# Shaping a minibinder for a RelE/ParE toxin

The target was a bacterial RelE/ParE family toxin from a type II toxin-antitoxin system. Its binding site lay mostly along helices, where exposed hydrophobic side chains sat among lysines and arginines, and extended onto nearby strands and loops.

Target sequence: MRVRWNDESKKRLRQVAKYIRIVFGEKAKNDFLLEVKHTNALLAQNPNMGPLEEYLSDLPSMYRSIVVCHHNKIVYRFVDDHIEVVAFWDTRREPKKQAEQMK

Starting binder, 79 residues: MSKFEEIEKEAEEVLDSDLSDKEKKKKAKEIAKKVIKLRKENPGVSSEEQMKKLSAVYGLQGYYFKGEDEDDDENVDIN

Predicted complex (target, then binder):
Amino acid sequence: MRVRWNDESKKRLRQVAKYIRIVFGEKAKNDFLLEVKHTNALLAQNPNMGPLEEYLSDLPSMYRSIVVCHHNKIVYRFVDDHIEVVAFWDTRREPKKQAEQMK
Amino acid sequence: MSKFEEIEKEAEEVLDSDLSDKEKKKKAKEIAKKVIKLRKENPGVSSEEQMKKLSAVYGLQGYYFKGEDEDDDENVDIN
Repeated sequence: MRVRWNDESKKRLRQVAKYIRIVFGEKAKNDFLLEVKHTNALLAQNPNMGPLEEYLSDLPSMYRSIVVCHHNKIVYRFVDDHIEVVAFWDTRREPKKQAEQMK
Repeated sequence: MSKFEEIEKEAEEVLDSDLSDKEKKKKAKEIAKKVIKLRKENPGVSSEEQMKKLSAVYGLQGYYFKGEDEDDDENVDIN
């Protein structure tokens, strides 16, 4: 099973990775990215492992999410033959506001 | 209170505040400078321990680049 990140989610991932590198250093960035890579591999094996995302339940697709690195959520859906990551949310920010940005 | 705890408390206050996004961004930039200095003063503290002690600082990620439109060239190899 393939996991694909859309342009918006990848842009957000780059911003978060840059923040971690600047503030916490290169090793912290590398550890963060290893956890994301590990989570991608788990999602590829278990597409339904993330709970359904309540704030997106009114959209036509079934969106799920999973927390990585304590403070971020990978928001994704299963599309025919792959997983599409559509957002990389900050768990310390209002989830309703982040969901509205997708609608 | 240790310097780690002082900075963490400062970050928590920013996250819990009614400050505007612009003011939170300004505070996040100021706090980031303090963390960079703290890391230089404490080279023996692992990145894992720093991230645990500075959880609220990590949470400021949402404000640090707020309103900055540029896509980043940061390398993120996750394959």

The binder's second, third and fourth helices gathered around target Y19 and F24, while its tail ran past target R14 and K29 toward W5. At each step, a script made several substitutions in the incumbent, the best design so far. All structures and binding effects were computed, and none was tested experimentally.

## The helices around target Y19 and F24

Step 1 made the mutant I36M/V57G/F65Y/N79D, and predicted binding diminished. In helix 4, glycine at 57 kept the backbone hydrogen bond to target Y19 but had no side chain to cover target F24. The tail's D79 lost a backbone hydrogen bond to target K37. These losses may have outweighed the new contact between binder M36 and target V23, while binder Y65 merely kept phenylalanine's partners.

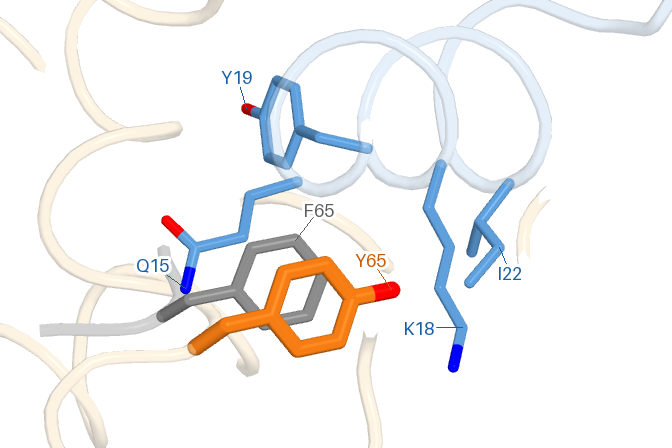
F65Y beside target Q15, K18, Y19 and I22, with the old side chain gray, the new one orange and target residues blue. These views use one predicted model apiece and draw its polar contacts as dashes; only those that persist from model to model count as bonds in the text.

Step 2 put Y58I/Q61E/V76I/I78L in the binder and left modeled binding about as it was. Isoleucine at 58 still touched target F24 but gave up tyrosine's contacts with target I20, H71 and N72. Binder E61 traded a hydrogen bond to target N72 for a salt bridge with target R12, while approaching the like-charged target D90. The tail's contacts changed little. Gains and losses perhaps canceled, and the starting design stayed.

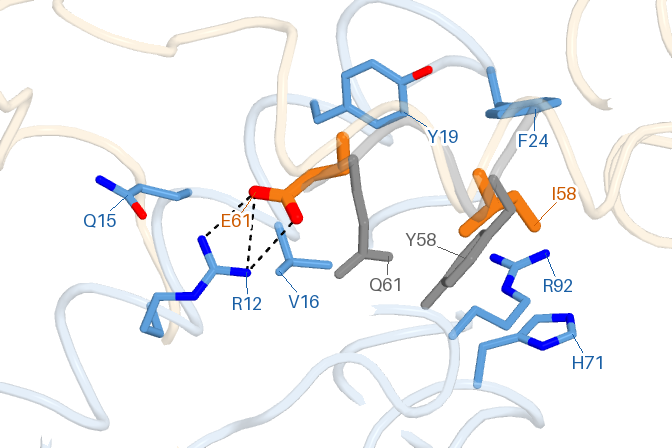
Q61E and Y58I with target R12, Y19, F24 and H71.

In step 3, S47T/L54F/Y58D/K66E left the binder's predicted hold tighter. Binder K66 had sat near target R93 and K97, positive against positive, whereas glutamate formed a salt bridge with that arginine. Binder D58 retained contact with target F24 and H71, F54 stayed against target F24, and T47 reached target K27 while losing a hydrogen bond to target D31. The charge reversal was a plausible contributor, though it was not isolated. All four substitutions entered the incumbent.

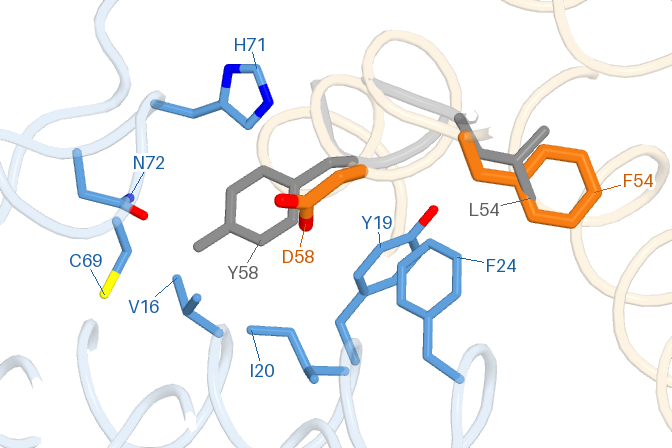
Y58D and L54F with target I20, F24, H71 and N72.

## From the helical core along the tail

Given L15F/V35T/Q61D/E74M, the step 4 variant was expected to fall short of the incumbent. In the tail, E74 had paired with target R21 and K29; methionine lay against both but could form neither salt bridge. The shorter D61 lost target V16 and N72 and put a negative charge near target D90. Binder T35 let go of target F24, and the new packing of binder F15 against target R92 and R93 apparently could not compensate.

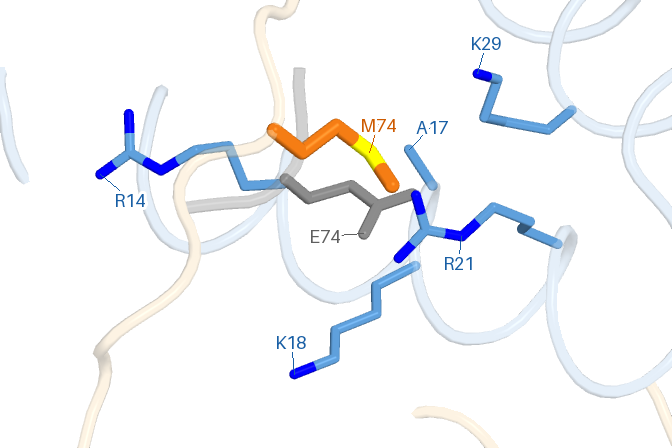
E74M among target R14, A17, K18, R21 and K29.

Step 5 tried A32P/V57L/Y64H/N79H, and computed affinity decreased sharply. Binder P32 gained contact with target Y19 and V23, but proline lacks the backbone NH that helices rely on and may have strained helix 2. Leucine at 57, although larger than valine, no longer met target F24. Both histidines kept their predecessors' contacts.

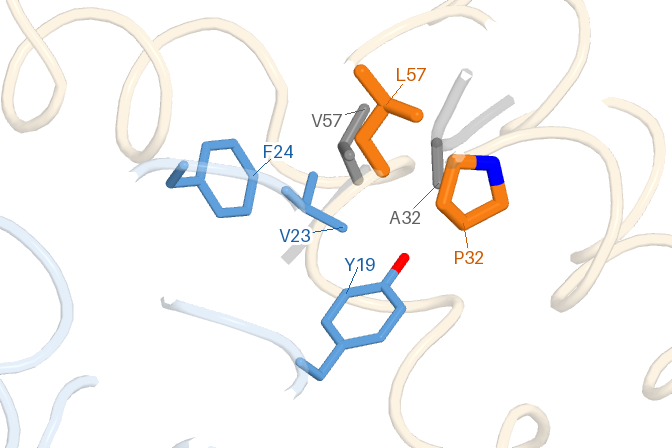
V57L and A32P near target Y19, V23 and F24.

Step 6 produced the mutant V57I/F65L/E68F/I78L, with predicted binding greatly diminished. The ring of binder F65 had rested against target Q15, K18 and Y19; leucine touched only target Q15 and V16, suggesting that a broad aromatic face suited this patch. Binder I57 kept valine's contacts, F68 added packing against target Q15, and L78 lost target K37. Binder V35 and F54 also slipped off target F24.

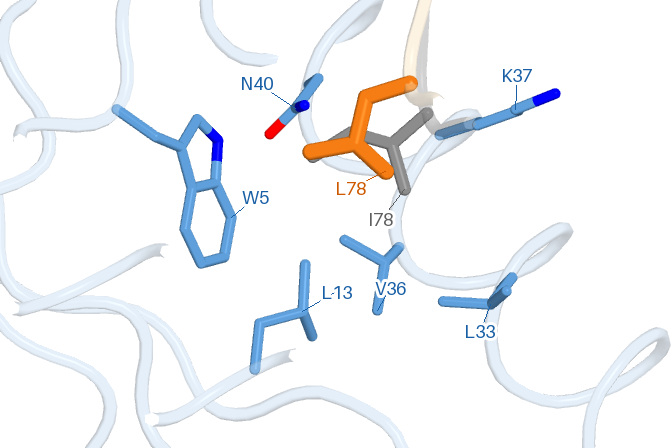
I78L with target W5, L13, V36 and K37.

Step 7 placed T47V/A56G/V57G/D69F in the binder, weakening modeled binding. Binder V47 lost target K27, G57 lost both target Y19 and F24, and F69 only grazed target K11, as aspartate had. Two adjacent glycines may also have made helix 4 too flexible.

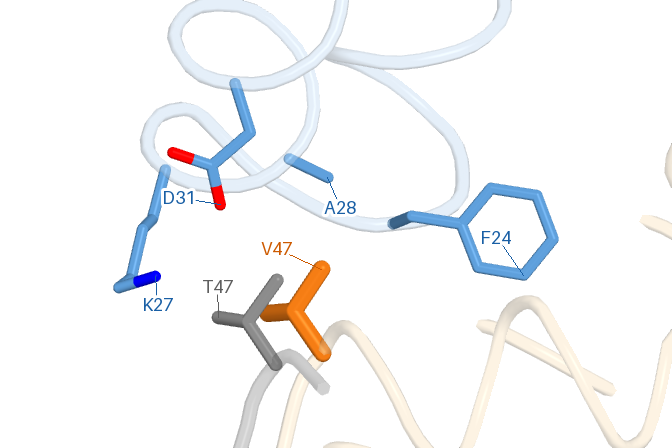
T47V beside target F24, K27, A28 and D31.

In step 8, M51I/A56N/F65L/E66P left the predicted hold far looser than the incumbent's. Binder I51 withdrew from target F24, L65 again lost target K18 and Y19, and N56 found no lasting partner. Proline at 66 touched target Y19 and I22 but surrendered the salt bridge to target R93. Both packing and charge pairing suffered, which could account for the size of the drop.

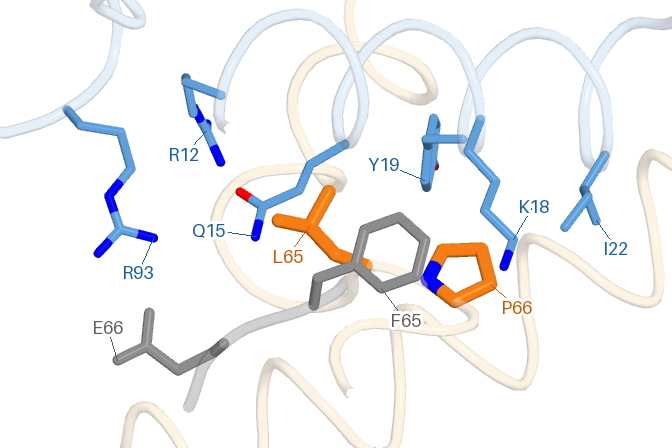
F65L and E66P with target Q15, K18, Y19, I22 and R93.

Given A32L/E66K/E68N/V76I, the step 9 design was expected to bind much less well than the incumbent. Restoring lysine at 66 removed the salt bridge to target R93, supporting the idea that this position favored an acid. Binder N68 also lost a backbone hydrogen bond to target Q15. Binder L32 reached target Y19, and I76 kept the same neighbors as valine.

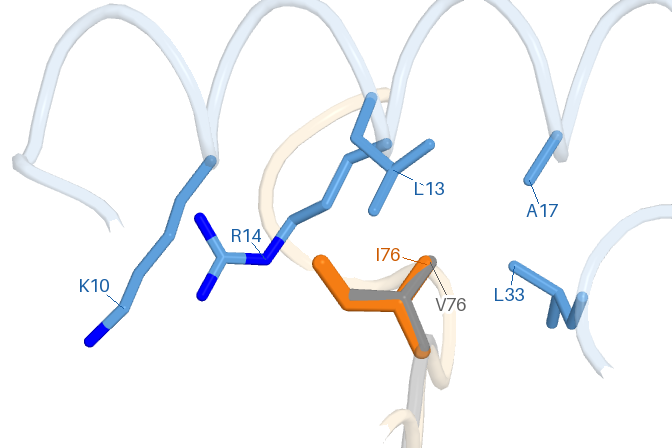
V76I against target K10, L13, R14, A17 and L33.

Step 10 tried R39E/F54L/D58I/E74Q, and predicted affinity decreased. Binder R39 had donated hydrogen bonds to the backbone of target V23 and F24, something a charged glutamate cannot do. Neutral Q74 lost the salt bridges to target R21 and K29 and only skimmed the surface. Binder L54 and I58 both stayed on target F24, although the latter lost target H71.

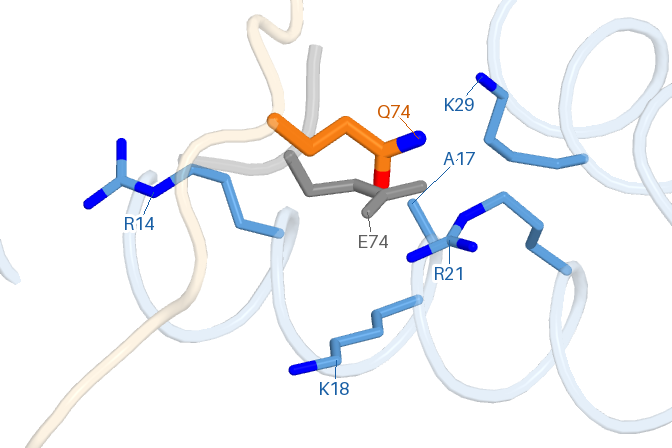
E74Q near target R14, K18, R21 and K29.

## The tail and the target's R92–R93 loop

Step 11 made the mutant Q50N/A56G/N75D/I78L, and predicted binding was enhanced. The local contacts did not explain why: binder D75 and L78 kept their predecessors' partners, G56 remained marginal, and N50 lost its grip on target F24. Elsewhere, binder E12 gained a salt bridge with target R92. That pairing, or the extra negative charge near target K29, may have helped. The four substitutions were carried forward together.

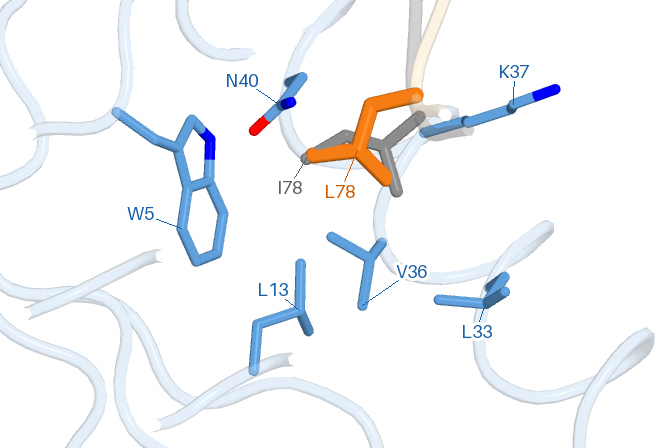
I78L beside target W5, L13, L33, V36 and K37.

Step 12 introduced D21P/Q61W/E66L/D69G, greatly weakening computed binding. Binder D21 had formed salt bridges with target R93 and K97, and binder E66 with the same arginine; neither replacement held a stable contact. The bulky W61 spread onto target Q15 and D90 but lost the hydrogen bond to target N72. Extra packing seemed a poor exchange for these polar interactions.

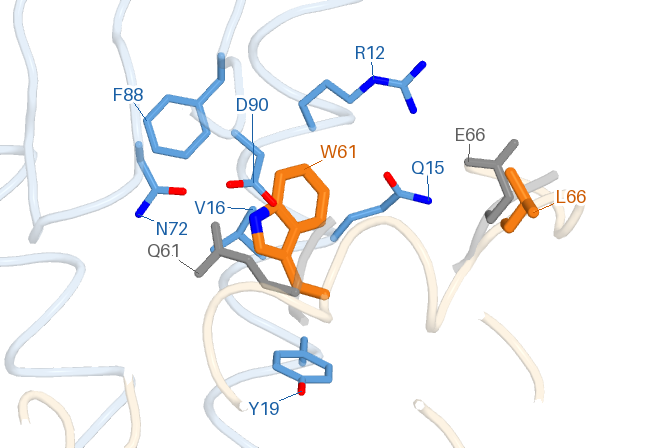
Q61W and E66L with target Q15, V16, Y19, N72 and D90.

In step 13, T47S/G56A/D58I/Q61E left the modeled hold looser. As in step 2, binder E61 exchanged target N72 for a salt bridge with target R12, close to the negative target D90. Binder I58 kept aspartate's neighbors without its charge, S47 lost target K27, and the bridge from binder E12 to target R92 disappeared. Since I58 and E61 had also appeared in a design that tied, neither could be singled out.

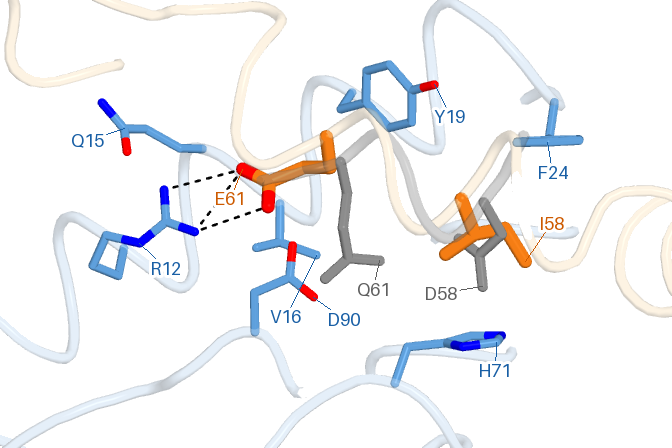
Q61E and D58I with target R12, Y19, F24, H71 and D90.

Given E12P/G62N/Y64W/D75A, the step 14 variant was expected to fall far short of the incumbent. Proline in helix 1 removed the salt bridge to target R92. Binder G62 had used its backbone to hydrogen bond with target D90 and R93; asparagine instead bonded to target R12 and D90 through its side chain, possibly crowding a close approach. Binder W64 added target I22 and V23, and A75 kept its backbone bond, so a busier interface was not necessarily a better one.

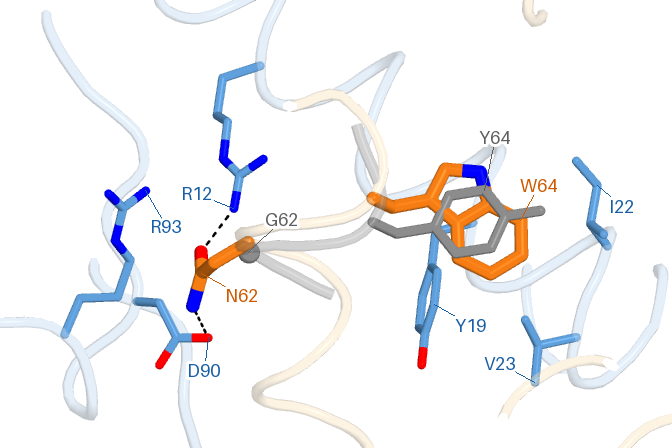
G62N and Y64W with target R12, Y19, I22, V23, D90 and R93.

Step 15 tried E12D/D58R/L60R/E66R, and predicted affinity fell steeply. The binder could not be placed reliably, so its new contacts were unknown. Three added arginines, one replacing the glutamate paired with target R93, plausibly made it a poor match for this positively charged site.

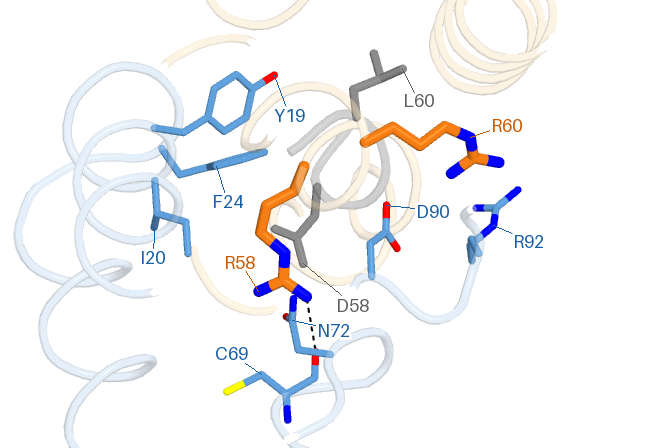
D58R and L60R with target Y19, F24, N72, D90 and R92.

## The tail and helix 4

Step 16 produced the mutant D58S/Y63E/D77G/L78P, and modeled binding was greatly diminished. No dependable arrangement of the complex emerged. In the incumbent, binder D58 had touched target F24 and H71, Y63 had leaned on target R93, and L78 had nestled against target W5, L13, V36 and K37. Disturbing the helix and tail together may have loosened both footholds.

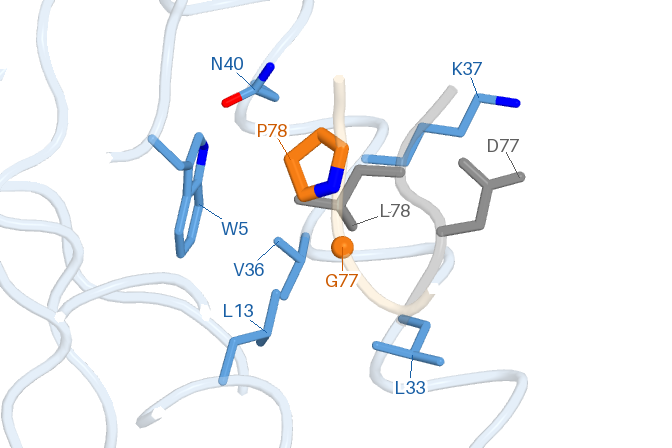
L78P and D77G with target W5, L13, V36 and K37.

Step 17 put I36V/T47S/F65Y/E74Q in the binder and weakened predicted binding. The smaller V36 and S47 only brushed residues their predecessors had rested against, while binder Y65 preserved the ring's contacts. Glutamine at 74 again lost both salt bridges, and neighboring D75 lost its backbone bond to target K29, suggesting that the glutamate helped pin the tail down.

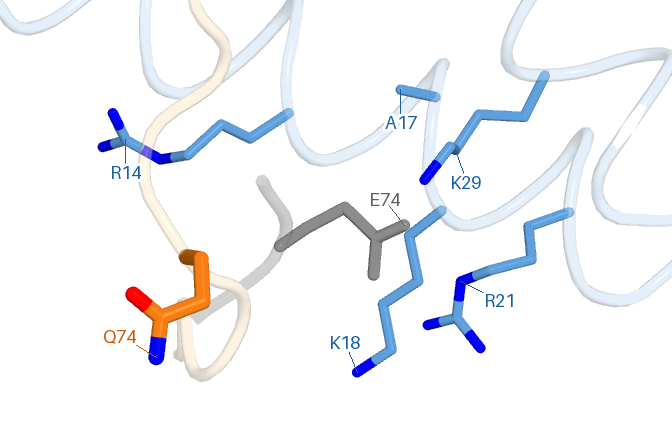
E74Q with target R14, A17, K18, R21 and K29.

In step 18, L15D/E70W/L78P/N79Y left the computed hold much looser. Binder P78 kept target W5 and L13 but lost target V36 and K37. Binder D15 no longer lay against target R92, and the salt bridges from binder E12 and D21 vanished. New contacts from W70 to target Q15 and K18, and from Y79 to target R4 and W5, evidently did not make up the difference.

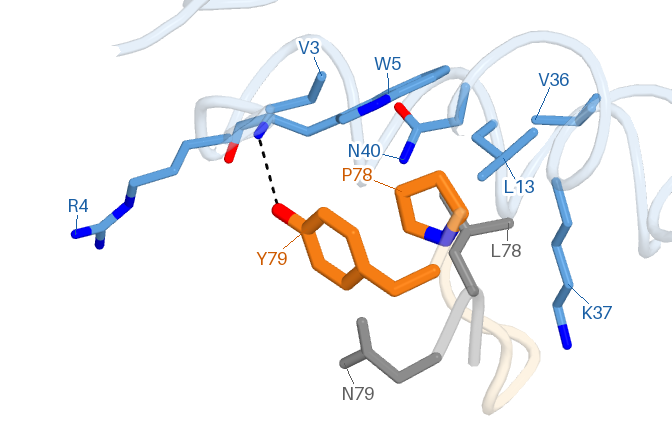
L78P and N79Y near target R4, W5, L13, V36 and K37.

Given S55N/Q61N/Y63Q/D75L, the step 19 design was expected to bind far more weakly than the incumbent. Its position on the target was too uncertain to read contacts from. Shortening binder Q61 might have broken its hydrogen bond to target N72, and glutamine at 63 offered target R93 no aromatic ring, but both explanations remained conjecture.

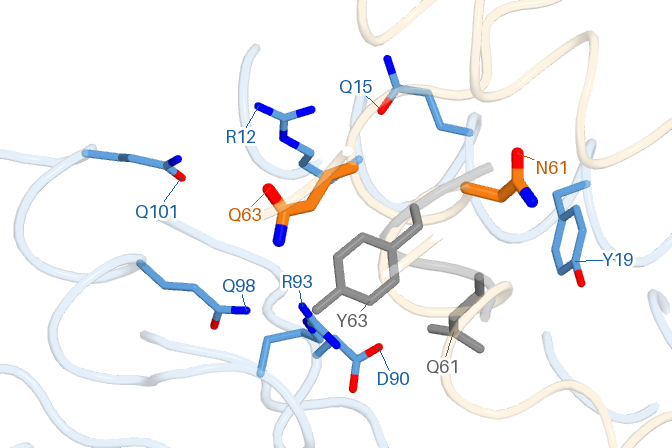
Q61N and Y63Q with target R12, Q15, Y19, D90 and R93.

## The whole interface

The best design combined S47T/L54F/Y58D/K66E from step 3 with Q50N/A56G/N75D/I78L from step 11. It was predicted to bind better than the start, with a confidently modeled interface.

Final sequence: MSKFEEIEKEAEEVLDSDLSDKEKKKKAKEIAKKVIKLRKENPGVSTEENMKKFSGVDGLQGYYFEGEDEDDDEDVDLN

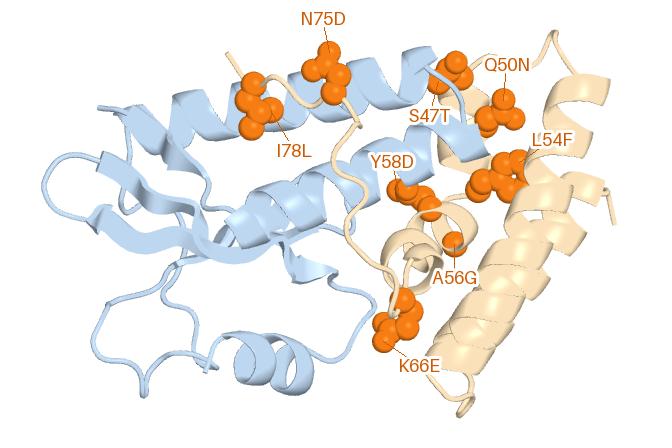
The final complex, with the target pale blue, the binder pale orange and side chains that differ from the start as orange spheres.

Because substitutions always came in groups, the preferences of single positions were inferences. At the center, the predictions favored hydrophobic cover for target F24 from binder M51, F54 and V57, with binder R39 bonding to the nearby target backbone. Around target Y19 they favored aromatic rings at binder 64 and 65, along with a glutamine at 61 that could reach target N72. Glycine at 62 and tyrosine at 63 suited the close approach to target D90 and R93.

Around that core, the predictions favored acids: binder E12 facing target R92, binder D21 and E66 facing target R93, and binder E74 between target R21 and K29. Aspartates at binder 58 and 75 fitted the same trend. The tail did best with branched hydrophobic residues at 76 and 78, lying against target W5, L13, L33 and V36.

The changes to avoid, on these predictions, were neutralizing or reversing the paired acids, adding positive charge, putting proline in the helices or at binder 66 or 78, and stripping cover from target Y19 and F24.